# Mutating a minibinder against ribosome maturation factor RimM

Target, RimM from an unclassified Bacteroidota bacterium: MKKSIARKDFIQAGSVDKTHGTKGELRISLTTVKSYKEWAFLEIQGKPVPFYIESIHPTFDEGALLKLRDIDSVEKASEFVGRNLLIPIGKRKKSDLYVEDDFTGFALIDEKLGAIGVVEEIEEYPNQLLIRTNYNGQEVLIPAVEAFITEVNEKKQTIYLNLPDGLLDI

Starting binder, 81 residues: QKRTELFKKLEEEKAKLPPELQEIFQKMLDILEKFEELAGEEFEEENFYEKAFEASEEKFGMFMNALVKYRKMKREYEKNQ

Predicted structure:
Amino acid sequence: MKKSIARKDFIQAGSVDKTHGTKGELRISLTTVKSYKEWAFLEIQGKPVPFYIESIHPTFDEGALLKLRDIDSVEKASEFVGRNLLIPIGKRKKSDLYVEDDFTGFALIDEKLGAIGVVEEIEEYPNQLLIRTNYNGQEVLIPAVEAFITEVNEKKQTIYLNLPDGLLDI
Amino acid sequence: QKRTELFKKLEEEKAKLPPELQEIFQKMLDILEKFEELAGEEFEEENFYEKAFEASEEKFGMFMNALVKYRKMKREYEKNQ
Repeated sequence: MKKSIARKDFIQAGSVDKTHGTKGELRISLTTVKSYKEWAFLEIQGKPVPFYIESIHPTFDEGALLKLRDIDSVEKASEFVGRNLLIPIGKRKKSDLYVEDDFTGFALIDEKLGAIGVVEEIEEYPNQLLIRTNYNGQEVLIPAVEAFITEVNEKKQTIYLNLPDGLLDI
Repeated sequence: QKRTELFKKLEEEKAKLPPELQEIFQKMLDILEKFEELAGEEFEEENFYEKAFEASEEKFGMFMNALVKYRKMKREYEKNQ
């Protein structure tokens, strides 16, 4: 027998704060944007209900703008305001769903700064990837672009960089 | 001087923050302002990531790092309340 989708198999990972614009976008609060690659689960009448994500764009206020397929008006979008956003628990290894593993653990060495750290995660944003690492106790992001990467050495498991001044000095 | 809707919204959000968080938030705004000057256009919240990356990979990276630091400091501030 196929196991039904049960609320207890999900945890809250965010909420819908309000509508955005006139074409059905939602302003949401999230703990992690990368957990929502194809499907958003919304709590409706106590149940996790899946909706297909057309786009999701992080915002400056620890949230995101979410566009769901077939939700194309303010009227339809307003039905979701106040609802919880959910993610599944205990069912999947998180790294298999949300992390590109090919470079995890690689050393990061900059021409000017020297050893920066190791690749903790590759974060996916619209149109680009960002390398997440810990530099001097601070979480930092490095755009994974040709302008900054001078060599990727898979044998040494090392990414060599030439970062612009000030990128990591926040 | 003209302010975009995005900038007005962010300035209002900054004003609501505890003083401990306002400094890092202001750094984000300073980077965004320089970014708009270099790009020669104003950004909107809904198209920021697509346009910002195309305009300057360096400034986009700097902005994202300020944002990540702000988020960490905000979480730590709220935990200590």

All structures and outcomes here are computed predictions, not laboratory measurements.

## Mutant 1: G61->A

The starting binder is the incumbent, the best design so far. Its G61, in helix 4, grazes target P143 and L167. Does G61->A hurt predicted binding?

Prediction: Yes, it hurts badly, and the incumbent stays. The model cannot place the mutant reliably. The helix probably lies too close to the target here to admit even a methyl group.

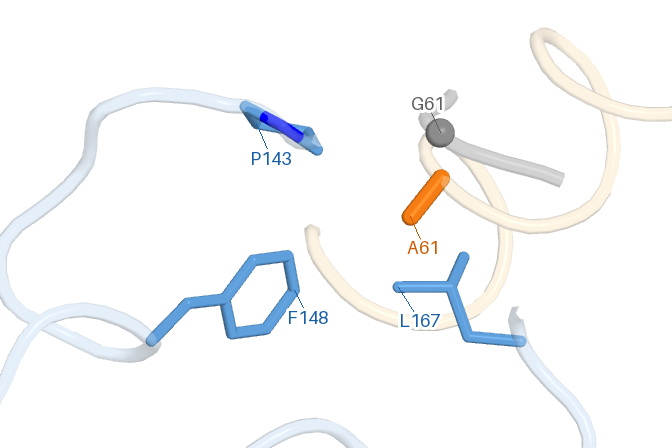
G61->A near target P143, F148 and L167, with the old side chain gray, the new one orange and target residues blue. In every panel, a dashed line is a polar contact in that particular model; the text counts only contacts that most of the models share.

## Mutant 2: F60->W

Binder F60, in helix 4, rests against target Q128 and L130. Is the F60->W mutant expected to bind more tightly or more loosely than the incumbent?

Prediction: More loosely, so it is dropped. Tryptophan only brushes target H57, N127 and Q128, the binder shifts, and its E45 loses a salt bridge to target R27. The larger ring may not fit where phenylalanine sits.

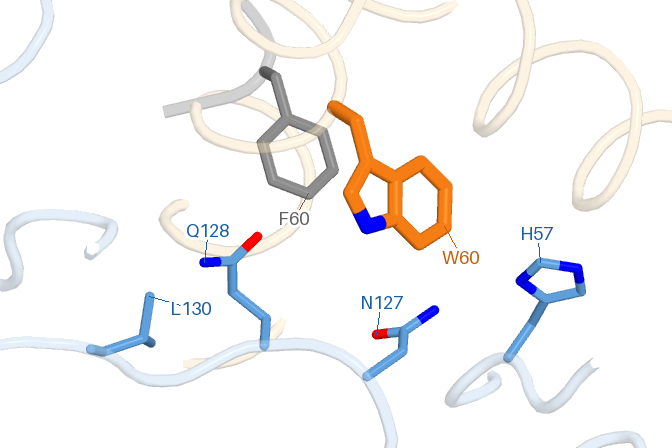
F60->W with target H57, N127, Q128 and L130.

## Mutant 3: N65->L

Binder N65, in helix 4, touches target V140 and L141 and hydrogen-bonds to the backbone of target L141 and L167. Would N65->L be worth keeping?

Prediction: Yes, binding improves, and this mutant becomes the incumbent. The binder shifts, and leucine nestles among target L141, P143, L167 and I170. Burying a hydrocarbon side chain in this nonpolar patch apparently outweighs the lost hydrogen bonds.

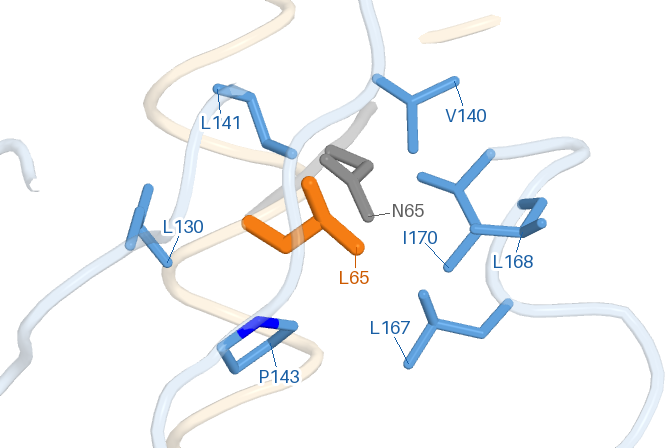
N65->L with target V140, L141, P143, L167 and I170.

## Mutant 4: V68->K

Binder V68, a turn further along helix 4, lies against target Y125, L130 and L141. Does V68->K improve predicted affinity?

Prediction: No, affinity drops sharply, and valine stays. No dependable complex emerges. Lysine probably forces a charge into a hydrophobic site, where shedding its water is costly.

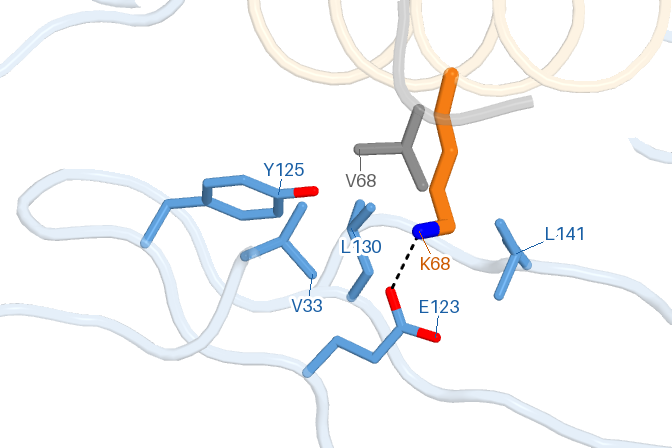
V68->K with target E123, Y125, L130 and L141.

## Mutant 5: R71->W

Binder R71, in helix 4, touches target E62 and hydrogen-bonds to the backbone of target T59 and G63. True or false: R71->W would outperform the incumbent.

Prediction: True, and it takes over, carrying L65 along. Tryptophan packs against target P58, E62 and Y125 and hydrogen-bonds to the backbone of target T59 and F60. The indole likely helps by combining a broad nonpolar face with a hydrogen-bond donor.

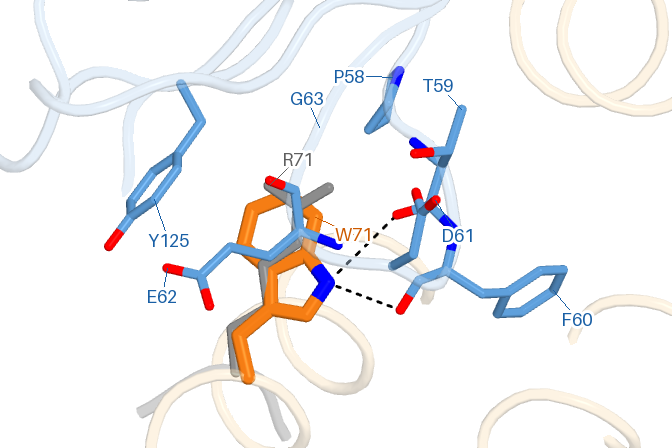
R71->W with target P58, T59, F60, E62 and Y125.

## Mutant 6: E58->R

Binder E58, near the start of helix 4, leans on target F148. Does E58->R hurt predicted binding?

Prediction: Yes, severely, so the mutation is discarded. Arginine still touches target F148, reaches P164 and hydrogen-bonds to the backbone of A147 and N162. Across the interface, binder F53 and F60 lose target N127. These contacts do not explain so large a decline.

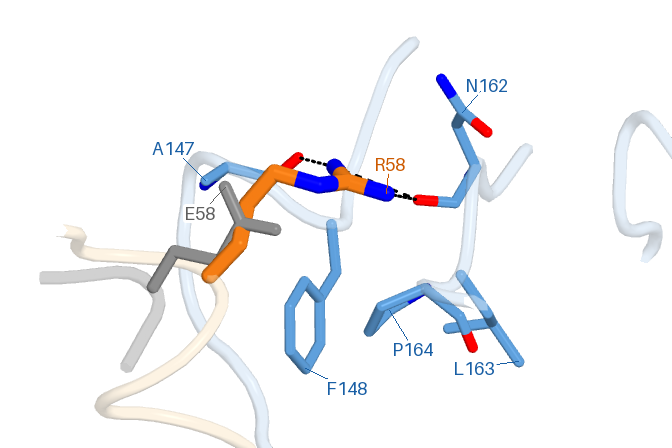
E58->R with target A147, F148, N162 and P164.

## Mutant 7: K34->E

Binder K34, in helix 2, has no lasting contact with the target. Is K34->E expected to tighten or loosen binding?

Prediction: Neither; it binds about as well, and the incumbent stands. Glutamate makes no lasting contact either, which probably explains why reversing the charge matters little. Binder E45 gains a salt bridge to target R27, with no evident benefit.

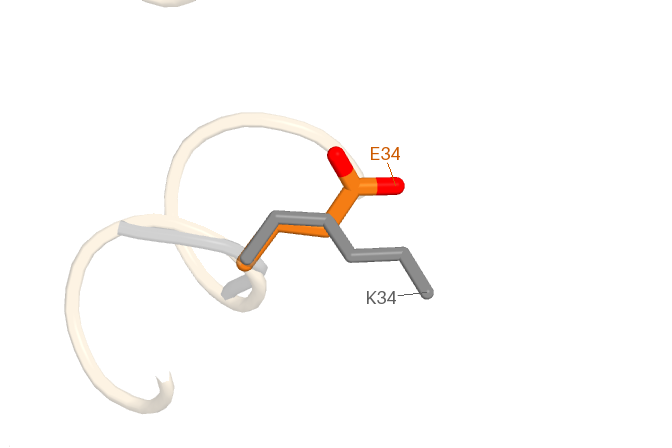
K34->E, with no target residue near enough to draw.

## Mutant 8: K27->P

Binder K27, in helix 2, hydrogen-bonds to the backbone of target D169. If K27->P were adopted, would it be worth keeping?

Prediction: Not especially; binding barely changes, so lysine remains. Proline makes no persistent target contact, suggesting that the hydrogen bond contributes little. Proline usually destabilizes helices, however, and this tie does not establish that folding is unharmed.

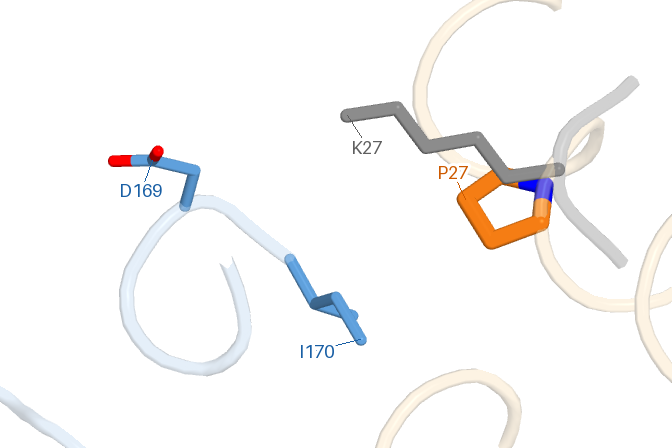
K27->P with target D169 and I170.

## Mutant 9: F48->W

Binder F48, in helix 3, presses against target F60. Does F48->W raise predicted affinity?

Prediction: No, affinity falls, and phenylalanine is retained. Tryptophan keeps target F60 and adds P58, so the contacts alone do not account for the loss. Its bulk may crowd the other binder residues around target F60.

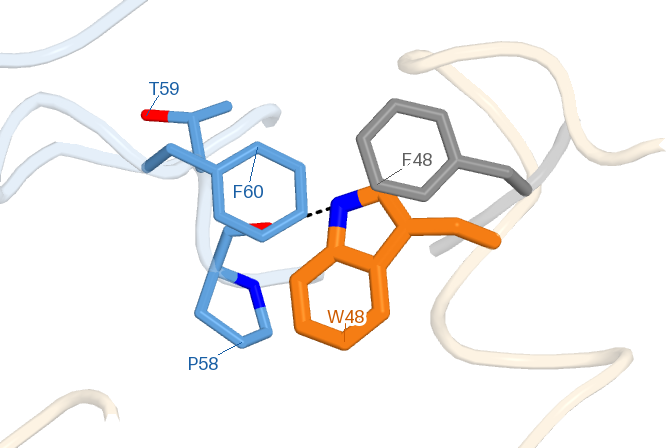
F48->W with target P58, T59 and F60.

## Mutant 10: E58->N

Binder E58 still sits in helix 4 against target F148. True or false: E58->N would beat the incumbent.

Prediction: False, it would fall far short, and glutamate stays. The model finds no trustworthy binding arrangement. Both arginine and asparagine remove a negative charge, which may matter here, perhaps by stabilizing the helix's amino end. The contact with target F148 does not settle the cause.

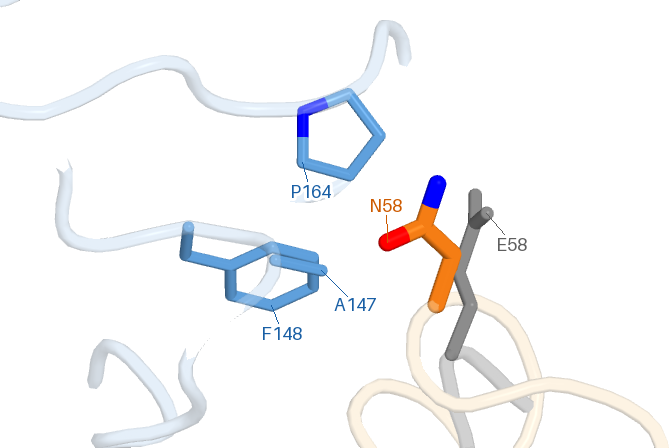
E58->N with target A147, F148 and P164.

## Mutant 11: L67->I

Binder L67, in helix 4, packs against target P58 and F60. Does L67->I hurt predicted binding?

Prediction: Yes, it hurts, and the mutant is set aside. Isoleucine merely skims target T59 and F60. It is leucine's isomer but branches nearer the backbone, so shape probably matters here as well as hydrophobicity.

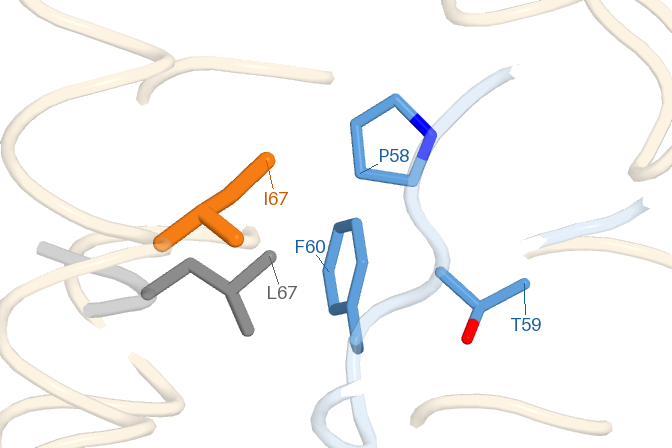
L67->I with target P58, T59 and F60.

## Mutant 12: F63->Y

Binder F63, in helix 4, also meets target F60. Should F63->Y bind more tightly or more loosely than the incumbent?

Prediction: More loosely, so the incumbent holds. Tyrosine scarcely reaches target F60, and binder M64 and L67 lose target P58. The added hydroxyl may be hard to accommodate in this nonpolar cluster.

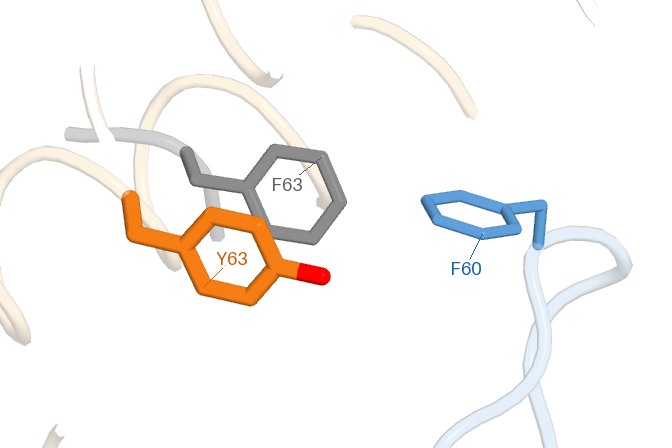
F63->Y with target F60.

## Mutant 13: I24->V

Binder I24, in helix 2, lightly touches target I170. Would I24->V be worth adopting?

Prediction: No, binding declines, and isoleucine stays. Valine, one carbon smaller, has no stable target contact. Losing so light a touch is a thin explanation; the extra carbon may also support the binder's own packing.

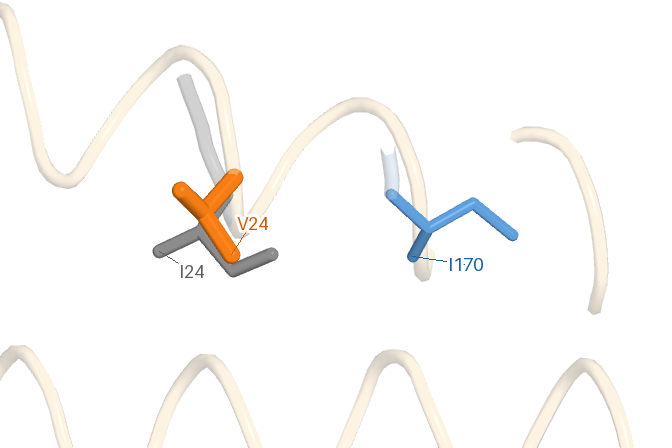
I24->V with target I170.

## Mutant 14: L65->N

Binder L65, in helix 4, sits among target L141, P143, L167 and I170. Does L65->N, restoring the original residue, improve predicted affinity?

Prediction: No, affinity drops steeply, and leucine is kept. Asparagine touches target L141, P143 and I170 but loses L167, and its original backbone hydrogen bonds do not return. Together with mutant 3, this suggests that the patch prefers a nonpolar partner.

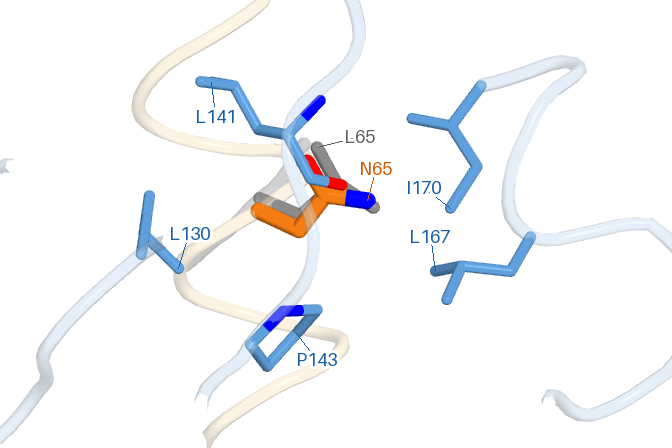
L65->N with target L141, P143, L167 and I170.

## Mutant 15: W71->D

Binder W71, in helix 4, covers target P58, E62 and Y125 and hydrogen-bonds to the backbone of target T59 and F60. True or false: W71->D would outperform the incumbent.

Prediction: False, it would underperform by a wide margin, so tryptophan remains. Aspartate holds no steady contact with the target. Unlike arginine and tryptophan, it is short and lacks a side-chain hydrogen-bond donor, and target E62 may repel it.

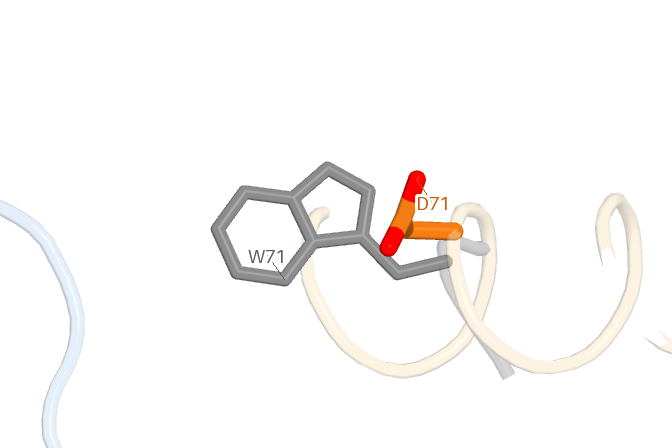
W71->D, with the old binder laid onto the new pose and no target residue near enough to draw.

## Mutant 16: E57->D

Binder E57, at the start of helix 4, touches target V145 and lies near the similarly charged target E146. Does E57->D hurt predicted binding?

Prediction: No, binding is essentially unchanged, and the incumbent stays. The shorter aspartate only grazes target Q128 and V145. Contacts come and go elsewhere, but glutamate's packing here appears dispensable.

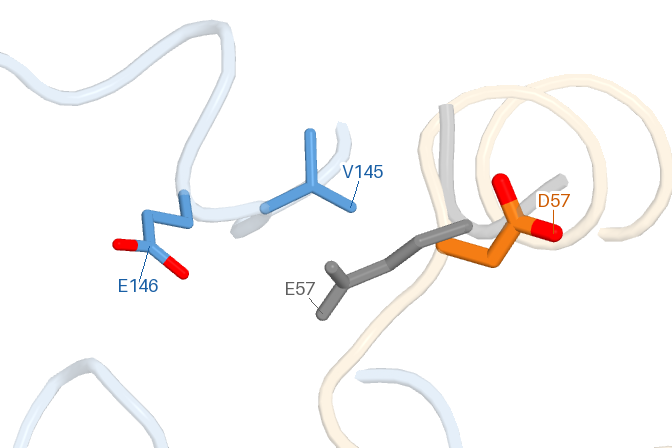
E57->D with target V145 and E146.

## Mutant 17: E57->H

Binder E57 remains in helix 4 beside target V145 and E146. Is E57->H expected to bind more tightly or more loosely?

Prediction: Neither; it ties and is not adopted. Histidine brushes target Q128 and V145, as aspartate does. Removing the negative charge brings no net gain, so repulsion from target E146 is probably minor.

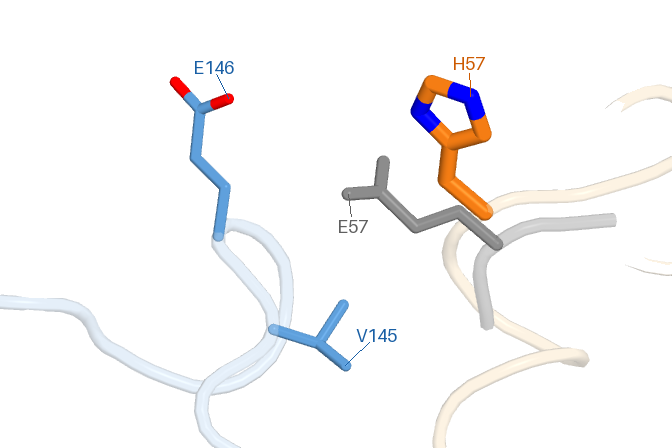
E57->H with target V145 and E146.

## Mutant 18: F35->L

Binder F35, in helix 2, makes no sustained target contact. Would F35->L be worth keeping?

Prediction: Yes, binding improves, and this mutant becomes the incumbent. Leucine has no sustained target contact either. Elsewhere, binder L32 meets target F60, binder I24 packs against target I170, and binder E45 pairs with target R27, while binder M64 and L67 lose target P58. The effect is presumably indirect, perhaps through repacking of the binder's helices.

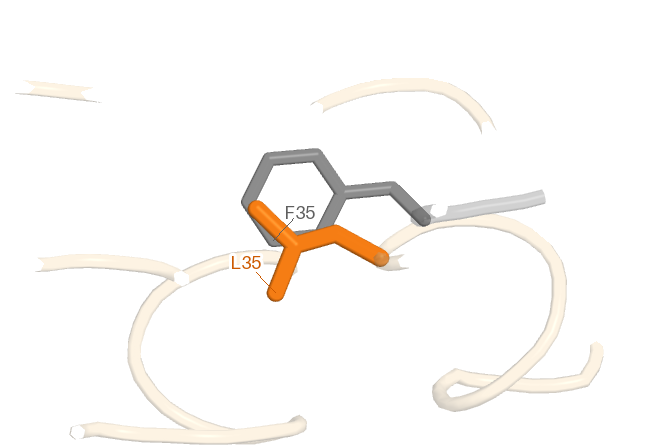
F35->L, with no target residue near enough to draw.

## The resulting design

The best design combines N65->L, R71->W and F35->L. It has a confidently modelled interface and is predicted to bind far better than the starting binder.

Final sequence: QKRTELFKKLEEEKAKLPPELQEIFQKMLDILEKLEELAGEEFEEENFYEKAFEASEEKFGMFMLALVKYWKMKREYEKNQ

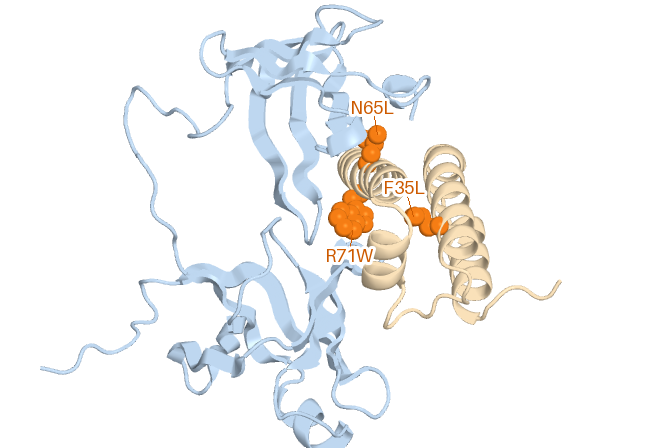
The final complex, with the target pale blue, the binder pale orange and side chains that differ from the start as orange spheres.

## What RimM wants from a binder

The predictions favor an interface carried mainly by binder helix 4. Position 65 suits leucine against target L141, P143, L167 and I170, and position 68 suits nonpolar valine against target Y125, L130 and L141. Position 71 favors tryptophan, which covers target P58, E62 and Y125 while hydrogen-bonding to the target backbone.

Target F60 is best surrounded by nonpolar side chains of the appropriate shape, including binder F48, F63 and L67. The predictions also favor keeping binder G61, F60, I24 and E58, the last for unclear reasons, and placing leucine at 35, away from direct contact. Binder positions 27, 34 and 57 tolerate the mutations tried.

The models argue against added bulk at binder 48, 60 or 61, a hydroxyl at 63, isoleucine at 67, asparagine at 65, lysine at 68 and aspartate at 71. Extra contacts alone do not ensure better predicted binding.